# Designing a minibinder against a head-tail adaptor protein

The target is a head-tail adaptor protein from Sphingosinicellaceae.

Target sequence: MADELAGQLAERVDVEQWQPARDLAGDDAGAWAALGSGFAGVVPDGPGPALAGEARRSGRRWRVVMRTRPELAGAGALLLRLRWRGQWLHVLGVEDDPRVPDRVVLRCEGRGP

Starting binder sequence: SDERRRRLLAEFIEVIQAIVRIIQKKFGHVQVEINLHQEDGVLYLEILIRKKRRGDDDDDDDDDDDDFELRIKFRLRDSQ

Folding the sequences together gives this model.
């Protein structure tokens, strides 16, 4: 039944992919390229950065669920960032479960505006 | 810097995809989790590949353990 998934994907996001490149001098010259928009479920992911002992906090973590597309699956997803509600979410993890093939889970960290 | 980190990650993505393809070819459907995290200033890339026993009944006669779990951890240093 797909209507539960559609109900979970209520947030609009824009997807960008890092494209590595080098200039003629051999220096890094990569850039972010737009891949398009999609709908996503975006919820807080796990315990926040309130862990004791941290000298400074990372950005908030988010679990982002989207319908499966080739550019969102696998290790390549680690080169993605998402524009969501005026902030960037950088993908730090990806989960691929063959028992739920219609969706992909991206674990992200917020990086501010 | 973030650009150096992304370049290093991009180089390892091809390796990771090859590893996953080999495992999938050999063992069929597997669960794959790929995570980037930092410990003590060192960046790690971790791959968890897990194959569940192919059974539909939870009652089966034995423990319902994984057939296998493979965890691979790469230590990624900033290049100079």
């Amino acid at each position: 039944m797909a209507d539960e998934l559609a109900g979970q994907l209520a947030e609009r996001v824009d997807v960008e992919q890092w494209q590595p490149a080098r200039d003629l001098a051999g220096d890094d010259a990569g850039a972010w390229a737009a891949l398009g928009s999609g709908f996503a479920g975006v919820v807080p992911d796990g315990p926040g950065p309130a862990l004791a002992g941290e000298a400074r906090r990372s950005g908030r973590r988010w679990r982002v669920v989207m319908r499966t597309r080739p550019e969102l699956a696998g290790a390549g997803a680690l080169l993605l960032r998402l524009r969501w509600r005026g902030q960037w979410l950088h993908v730090l993890g990806v989960e691929d479960d063959p028992r739920v093939p219609d969706r992909v889970v991206l674990r992200c960290e917020g990086r501010g505006p | 810097s973030d650009e150096r980190r992304r370049r290093l990650l991009a180089e390892f993505i091809e390796v990771i995809q090859a590893i996953v393809r080999i495992i999938q070819k050999k063992f069929g459907h597997v669960q794959v989790e790929i995570n980037l995290h930092q410990e003590d200033g060192v960046l790690y890339l971790e791959i968890l590949i897990r194959k569940k026993r192919r059974g539909d009944d939870d009652d089966d006669d034995d423990d319902d353990d994984d057939d296998f779990e493979l965890r691979i951890k790469f230590r990624l240093r900033d290049s100079q």

All structures and effects on binding described here are a model's predictions, not measurements.

## L to M at position 9, A to D at position 10

With these two substitutions in its first helix, the binder scores below the starting design, which remains the current lead. Binder L9 rests against the target's L78 and L79, and A10 against P20 and L79. M9 keeps only L78, and D10 only P20. Losing both contacts with L79 while bringing a charge near this nonpolar patch is a plausible cause.

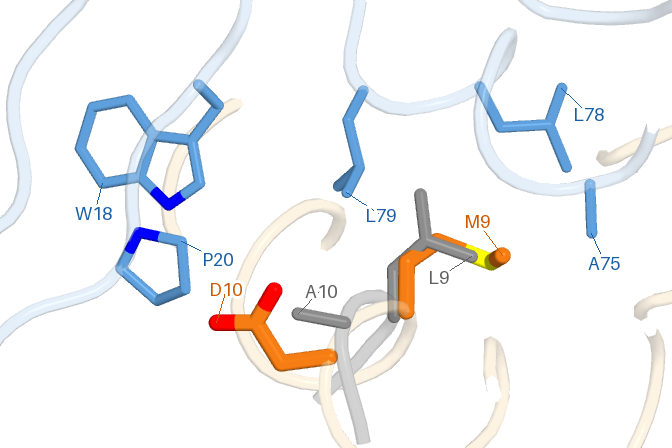
Position 9 (L to M) and position 10 (A to D) near target P20, L78 and L79, with old side chains gray, new ones orange and target residues blue. Here and below, any dashes link polar atoms that lie close in one sampled model; the discussion ignores those that don't recur across predictions.

## I to L at position 13, L to M at position 45

This variant scores about level with the current lead and is set aside. On the first helix, I13 covers the target's A75, G76 and L79, while L13 misses L79. On the second strand, either residue at 45 only grazes target L78. Both substitutions preserve hydrophobic character, which may explain the tolerance.

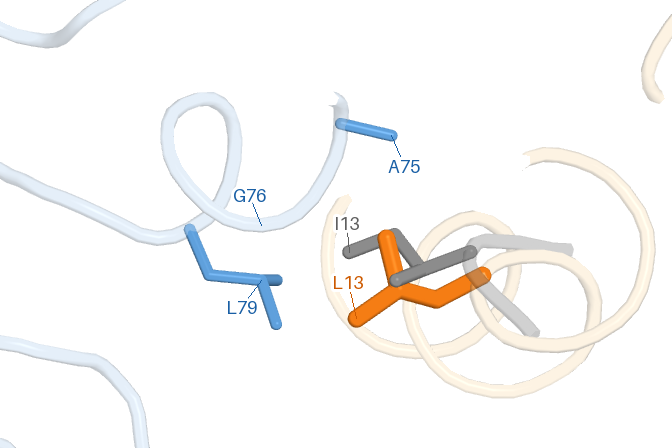
I to L at position 13, with target A75, G76 and L79.

## R to Y at position 6, Q to R at position 24

The pair scores above the current lead and takes its place. Binder R6 lies against the target's W18 and W32. Y6 keeps both, reaches L79 and forms a hydrogen bond with H90, as suits an aromatic ring with a polar tip. Farther along the helix, Q24 has no stable partner, whereas R24 forms a salt bridge with target D96. Either substitution, or both, could supply the gain.

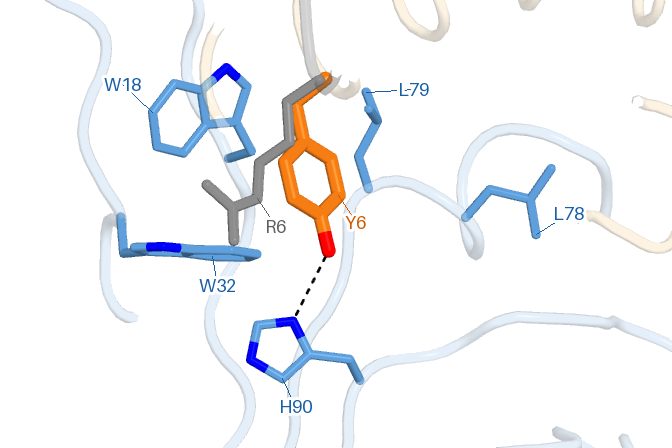
R to Y at position 6, among target W18, W32, L79 and H90.

## R to H at position 5, E to Y at position 39

There is no clear change in score, and neither substitution is kept. Binder R5 sits near the like-charged target R111, while H5 makes no lasting contact. On the first strand, Y39 brushes the target's A52 and A55, where E39 had no partner. Neither easing that repulsion nor adding this light contact appears to matter much.

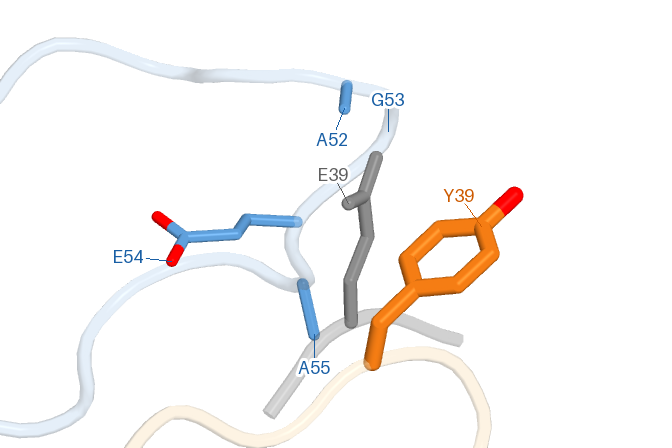
E to Y at position 39, near target A52 and A55.

## I to W at position 34, L to M at position 45

This variant falls below the current lead. Binder I34, on the first strand, shares a backbone hydrogen bond with target V94 and nestles against A75, L78 and V94. W34 retains all this and adds G74 and D96, and M45 now meets L78, but binder I16 loses target A75. Since M45 was tolerated earlier, the bulky tryptophan is the likelier cause, despite its extra contacts.

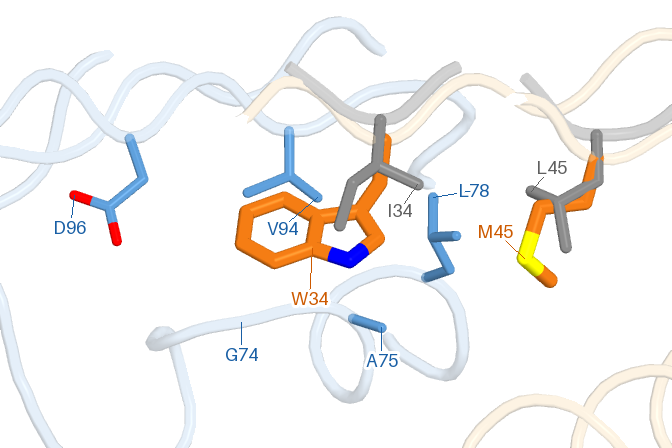
I to W at position 34 and L to M at position 45, with target G74, A75, L78, V94 and D96.

## Y to W at position 6, I to L at position 13

The result scores below the current lead. Binder W6 touches the target's W18, W32 and H90 but gives up tyrosine's hydrogen bond and its contact with L79. L13 keeps the same partners as I13 and was tolerated before, so the larger ring at 6 is probably the poorer fit.

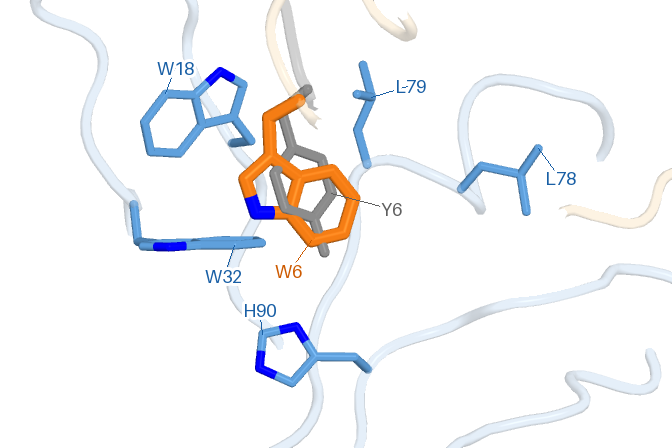
Y to W at position 6, beside target W18, W32, L79 and H90.

## V to S at position 30, I to V at position 34

These substitutions leave the score about where it was and are dropped. In the binder's loop, V30 and S30 both just skim target D96 and P98. V34 preserves the backbone hydrogen bond and the contacts with target A75, L78 and V94, so a smaller branched side chain seems sufficient.

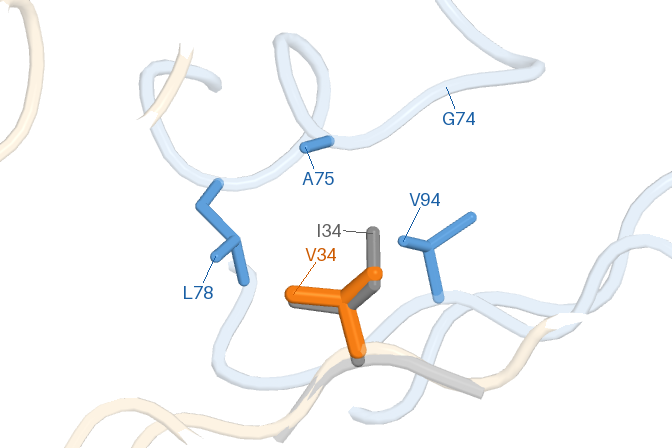
I to V at position 34, with target A75, L78 and V94.

## Y to D at position 6, I to M at position 13

This variant scores far below the current lead, and the model cannot place it reliably on the target. Binder Y6 and I13 both cover the surface around target L79. A short, charged aspartate would be a poor cover for W18 and W32, but without a trustworthy structure its effect cannot be separated from that of M13.

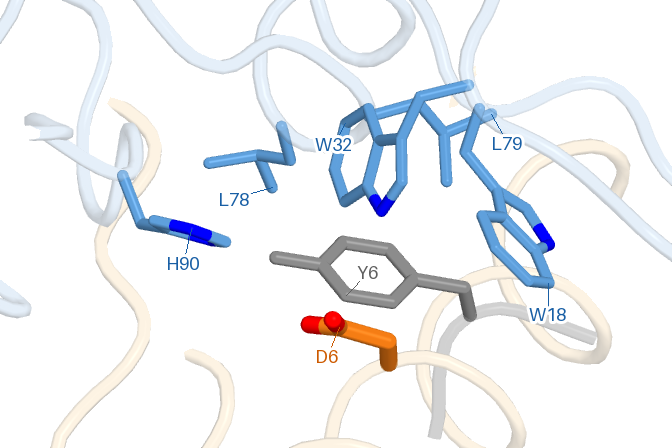
Y to D at position 6, with target W18, W32, L79 and H90.

## E to D at position 3, I to V at position 34

The score is essentially unchanged, so the current lead stays. Binder E3 touches target W18 and D28 and hydrogen-bonds to the backbone of G30. The shorter D3 retains only D28, suggesting that those other contacts are dispensable. V34 again keeps the partners of I34.

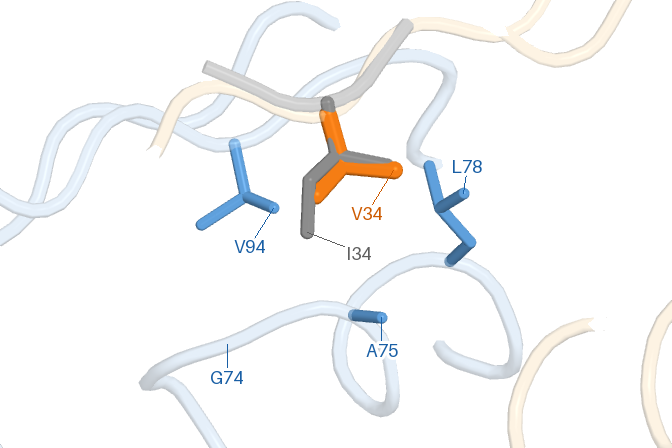
I to V at position 34, beside target A75, L78 and V94.

## V to R at position 32, L to K at position 45

Together these score far below the current lead and yield no dependable binding geometry. Binder V32 pairs its backbone with target D96, and L45 lies at the edge of target L78. Replacing two nonpolar strand residues with long, charged ones may disturb the binder's fold or its strand pairing with the target.

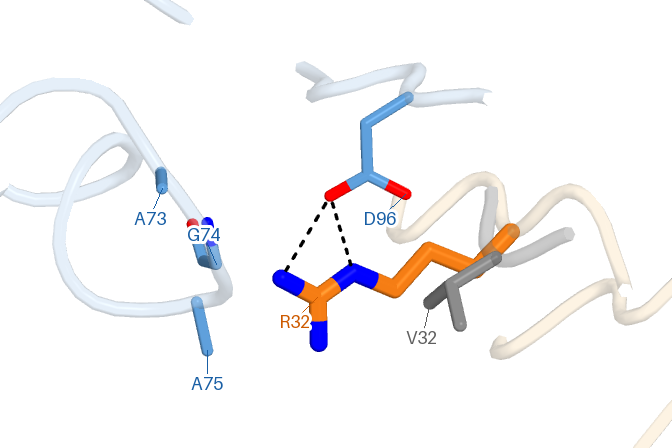
V to R at position 32, near target A75 and D96.

## I to M at position 16, R to Y at position 24

The variant lands below the current lead. Binder I16 presses against target A75, which M16 hardly reaches. Y24 finds no stable partner, so the salt bridge to target D96 disappears. This fits a useful role for R24, although M16 may share the cost.

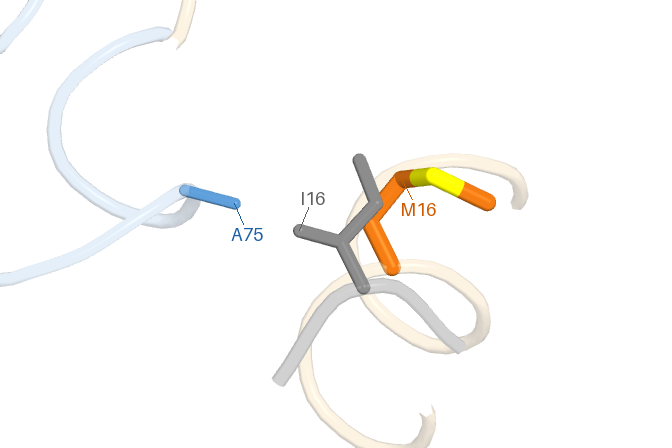
I to M at position 16, beside target A75.

## I to A at position 16, Q to D at position 17

This pair scores above the current lead and is carried forward. Binder A16 largely withdraws from target A75. Meanwhile D17 settles against A75 and hydrogen-bonds to its backbone, where Q17 only skimmed A75 and G76. Aspartate is well suited to accepting a bond from an exposed backbone amide, a plausible source of the gain, though A16 may also contribute.

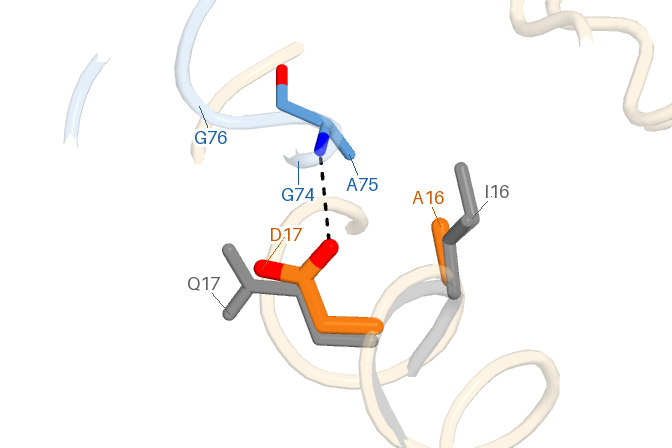
I to A at position 16 and Q to D at position 17, with target G74, A75 and G76.

## D to E at position 2, E to T at position 33

The variant roughly ties the current lead and is not kept. Either acid at binder position 2 forms a salt bridge with target R111. On the first strand, E33 bridges to target R107 but also lies against the like-charged E95. T33 still touches E95 and removes both charge interactions, which may offset each other.

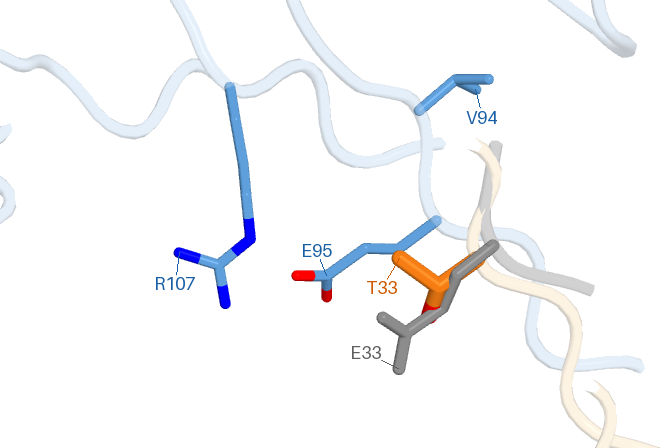
E to T at position 33, near target E95 and R107.

## Q to H at position 31, V to T at position 32

Again the score hardly moves, and the current lead stands. Binder Q31 leans on target D97, while H31 passes lightly over E95 through P98. T32 keeps the backbone hydrogen bond to target D96, consistent with threonine's valine-like shape and preference for strands.

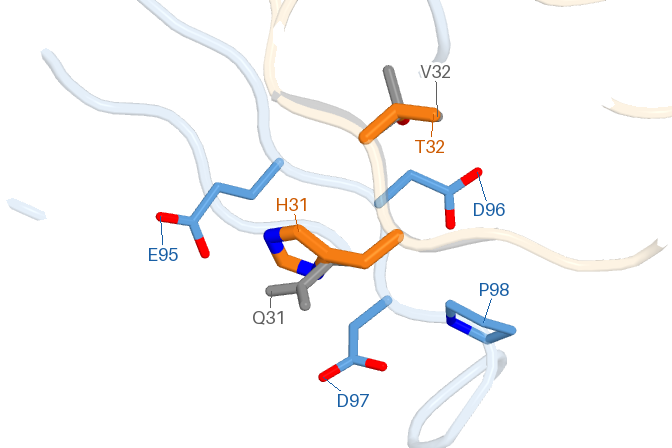
Q to H at position 31 and V to T at position 32, along target E95 to P98.

## Y to K at position 6, A to V at position 16, H to P at position 29, N to L at position 35

These four score on a par with the current lead and are set aside. Binder K6 loses the hydrogen bond to target H90 but still spans W18, W32 and L79, presumably with its long aliphatic stem. V16 restores contact with target A75, P29 meets P98 as H29 did, and position 35 remains peripheral. Gains and losses may cancel, but tyrosine is evidently not the only workable residue at 6.

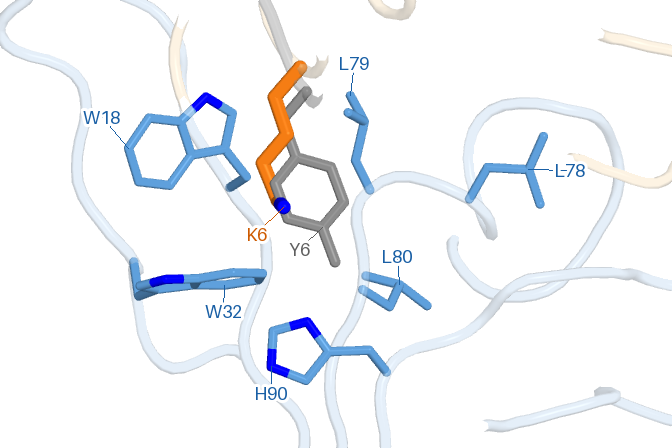
Y to K at position 6, among target W18, W32, L79 and H90.

## L to T at position 9, H to P at position 29, Q to H at position 31, D to P at position 58

Scoring above the current lead, this variant replaces it. Binder T9 keeps the target's L78 and L79, P29 keeps P98, and position 31 trades D97 for E95. Loop position 58 has no stable target contact before or after. Binder L36 and L45 now both meet target L78, perhaps because the smaller T9 leaves room. The prolines may also stiffen their loops, but no single substitution can be credited.

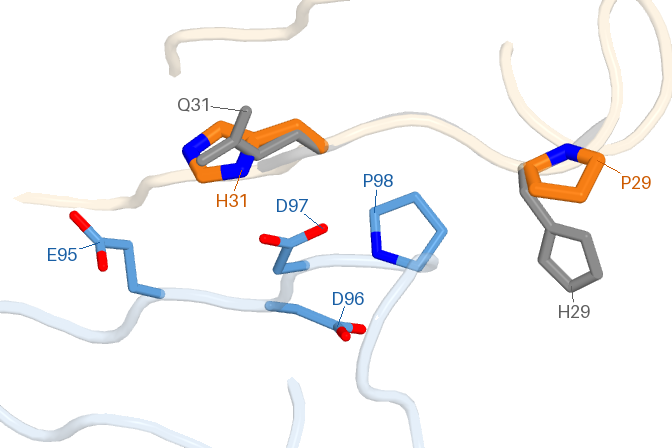
H to P at position 29 and Q to H at position 31, with target E95 to P98.

## R to P at position 5, H to S at position 31

This variant scores below the current lead, and the binder shifts on the target. Position 5 leaves target R111 and, as proline, occupies W18 and W32. Binder Y6 loses both tryptophans, and the salt bridge to R111 passes from binder D2 to E3. S31 loses target E95. Proline may distort the start of the helix, though S31 could add to the loss.

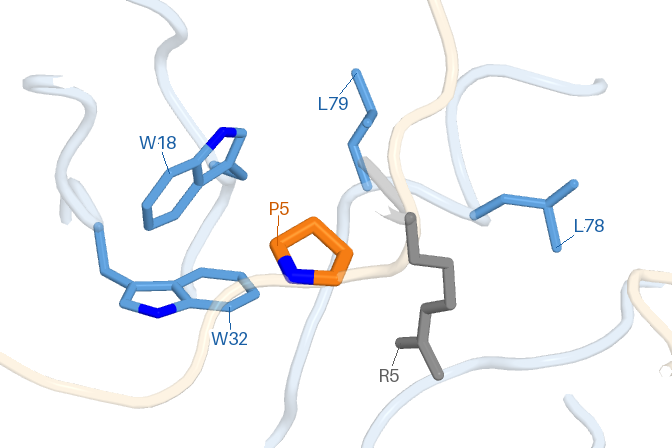
R to P at position 5, with the old binder laid onto the new pose beside target W18 and W32.

## E to T at position 33, Y to I at position 44

The score stays close to that of the current lead, which is retained. Binder T33 sheds the repulsion with target E95 along with most of that contact. Neither residue at 44, on the second strand, engages the target consistently.

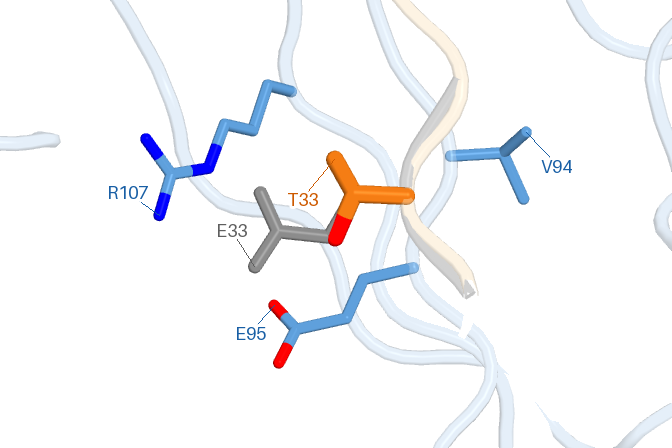
E to T at position 33, beside target V94, E95 and R107.

## E to T at position 33, I to H at position 34

This variant scores much the same as the current lead and is not adopted. Binder T33 again makes only light contact. H34 preserves the backbone hydrogen bond and the contacts with target G74, A75 and V94, and adds L78, which binder L45 loses. The site apparently accepts a small ring.

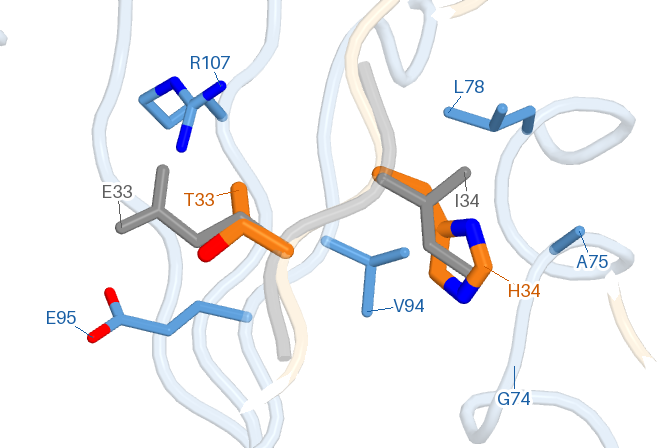
E to T at position 33 and I to H at position 34, with target G74, A75, L78, V94 and E95.

## The final design

The best design is the variant that introduced T9, P29, H31 and P58, and it also inherits Y6, A16, D17 and R24. It scores far above the start, with a confidently predicted interface.

Final binder sequence: SDERRYRLTAEFIEVADAIVRIIRKKFGPVHVEINLHQEDGVLYLEILIRKKRRGDDPDDDDDDDDDFELRIKFRLRDSQ

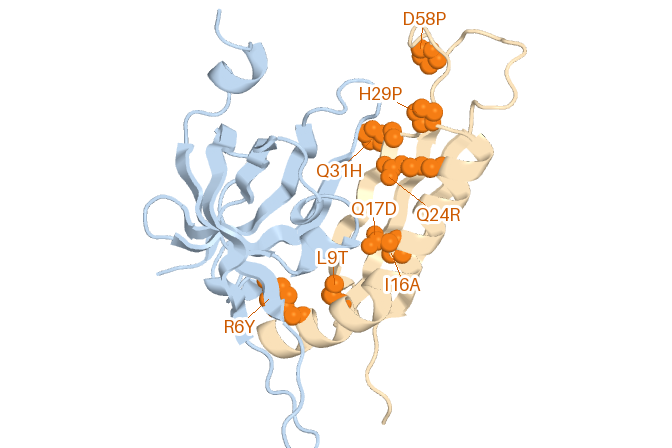
The whole final complex, with the target pale blue, the binder pale orange and side chains that differ from the start as orange spheres.

## What this target wants from a binder

The predictions favor a helix covering the target's hydrophobic surface at W18, W32, A75, L78 and L79. Binder position 6 suits tyrosine, which also bonds to target H90, although lysine is tolerated in one combination. Small residues at 9 and 10 and a branched hydrophobic one at 13 maintain contact with target L79. Two polar additions accompany gains: binder D17 at the backbone of target A75, and binder R24 opposite target D96.

The predictions also favor strand pairing through the backbones of binder positions 32, 34 and 36 with target D96, V94 and L92. Valine or threonine serves at 32, and isoleucine, valine or histidine at 34, while binder L36 and L45 meet target L78. Binder positions 30, 33, 39 and 44 appear more forgiving.

Substitutions to avoid, each seen only alongside another, are aspartate at 6 or 10, tryptophan at 6 or 34, proline at 5, tyrosine at 24, and positive charges at 32 and 45 together. For predicted binding, keeping the hydrophobic surface covered and the strand paired seems to matter more than simply adding contacts.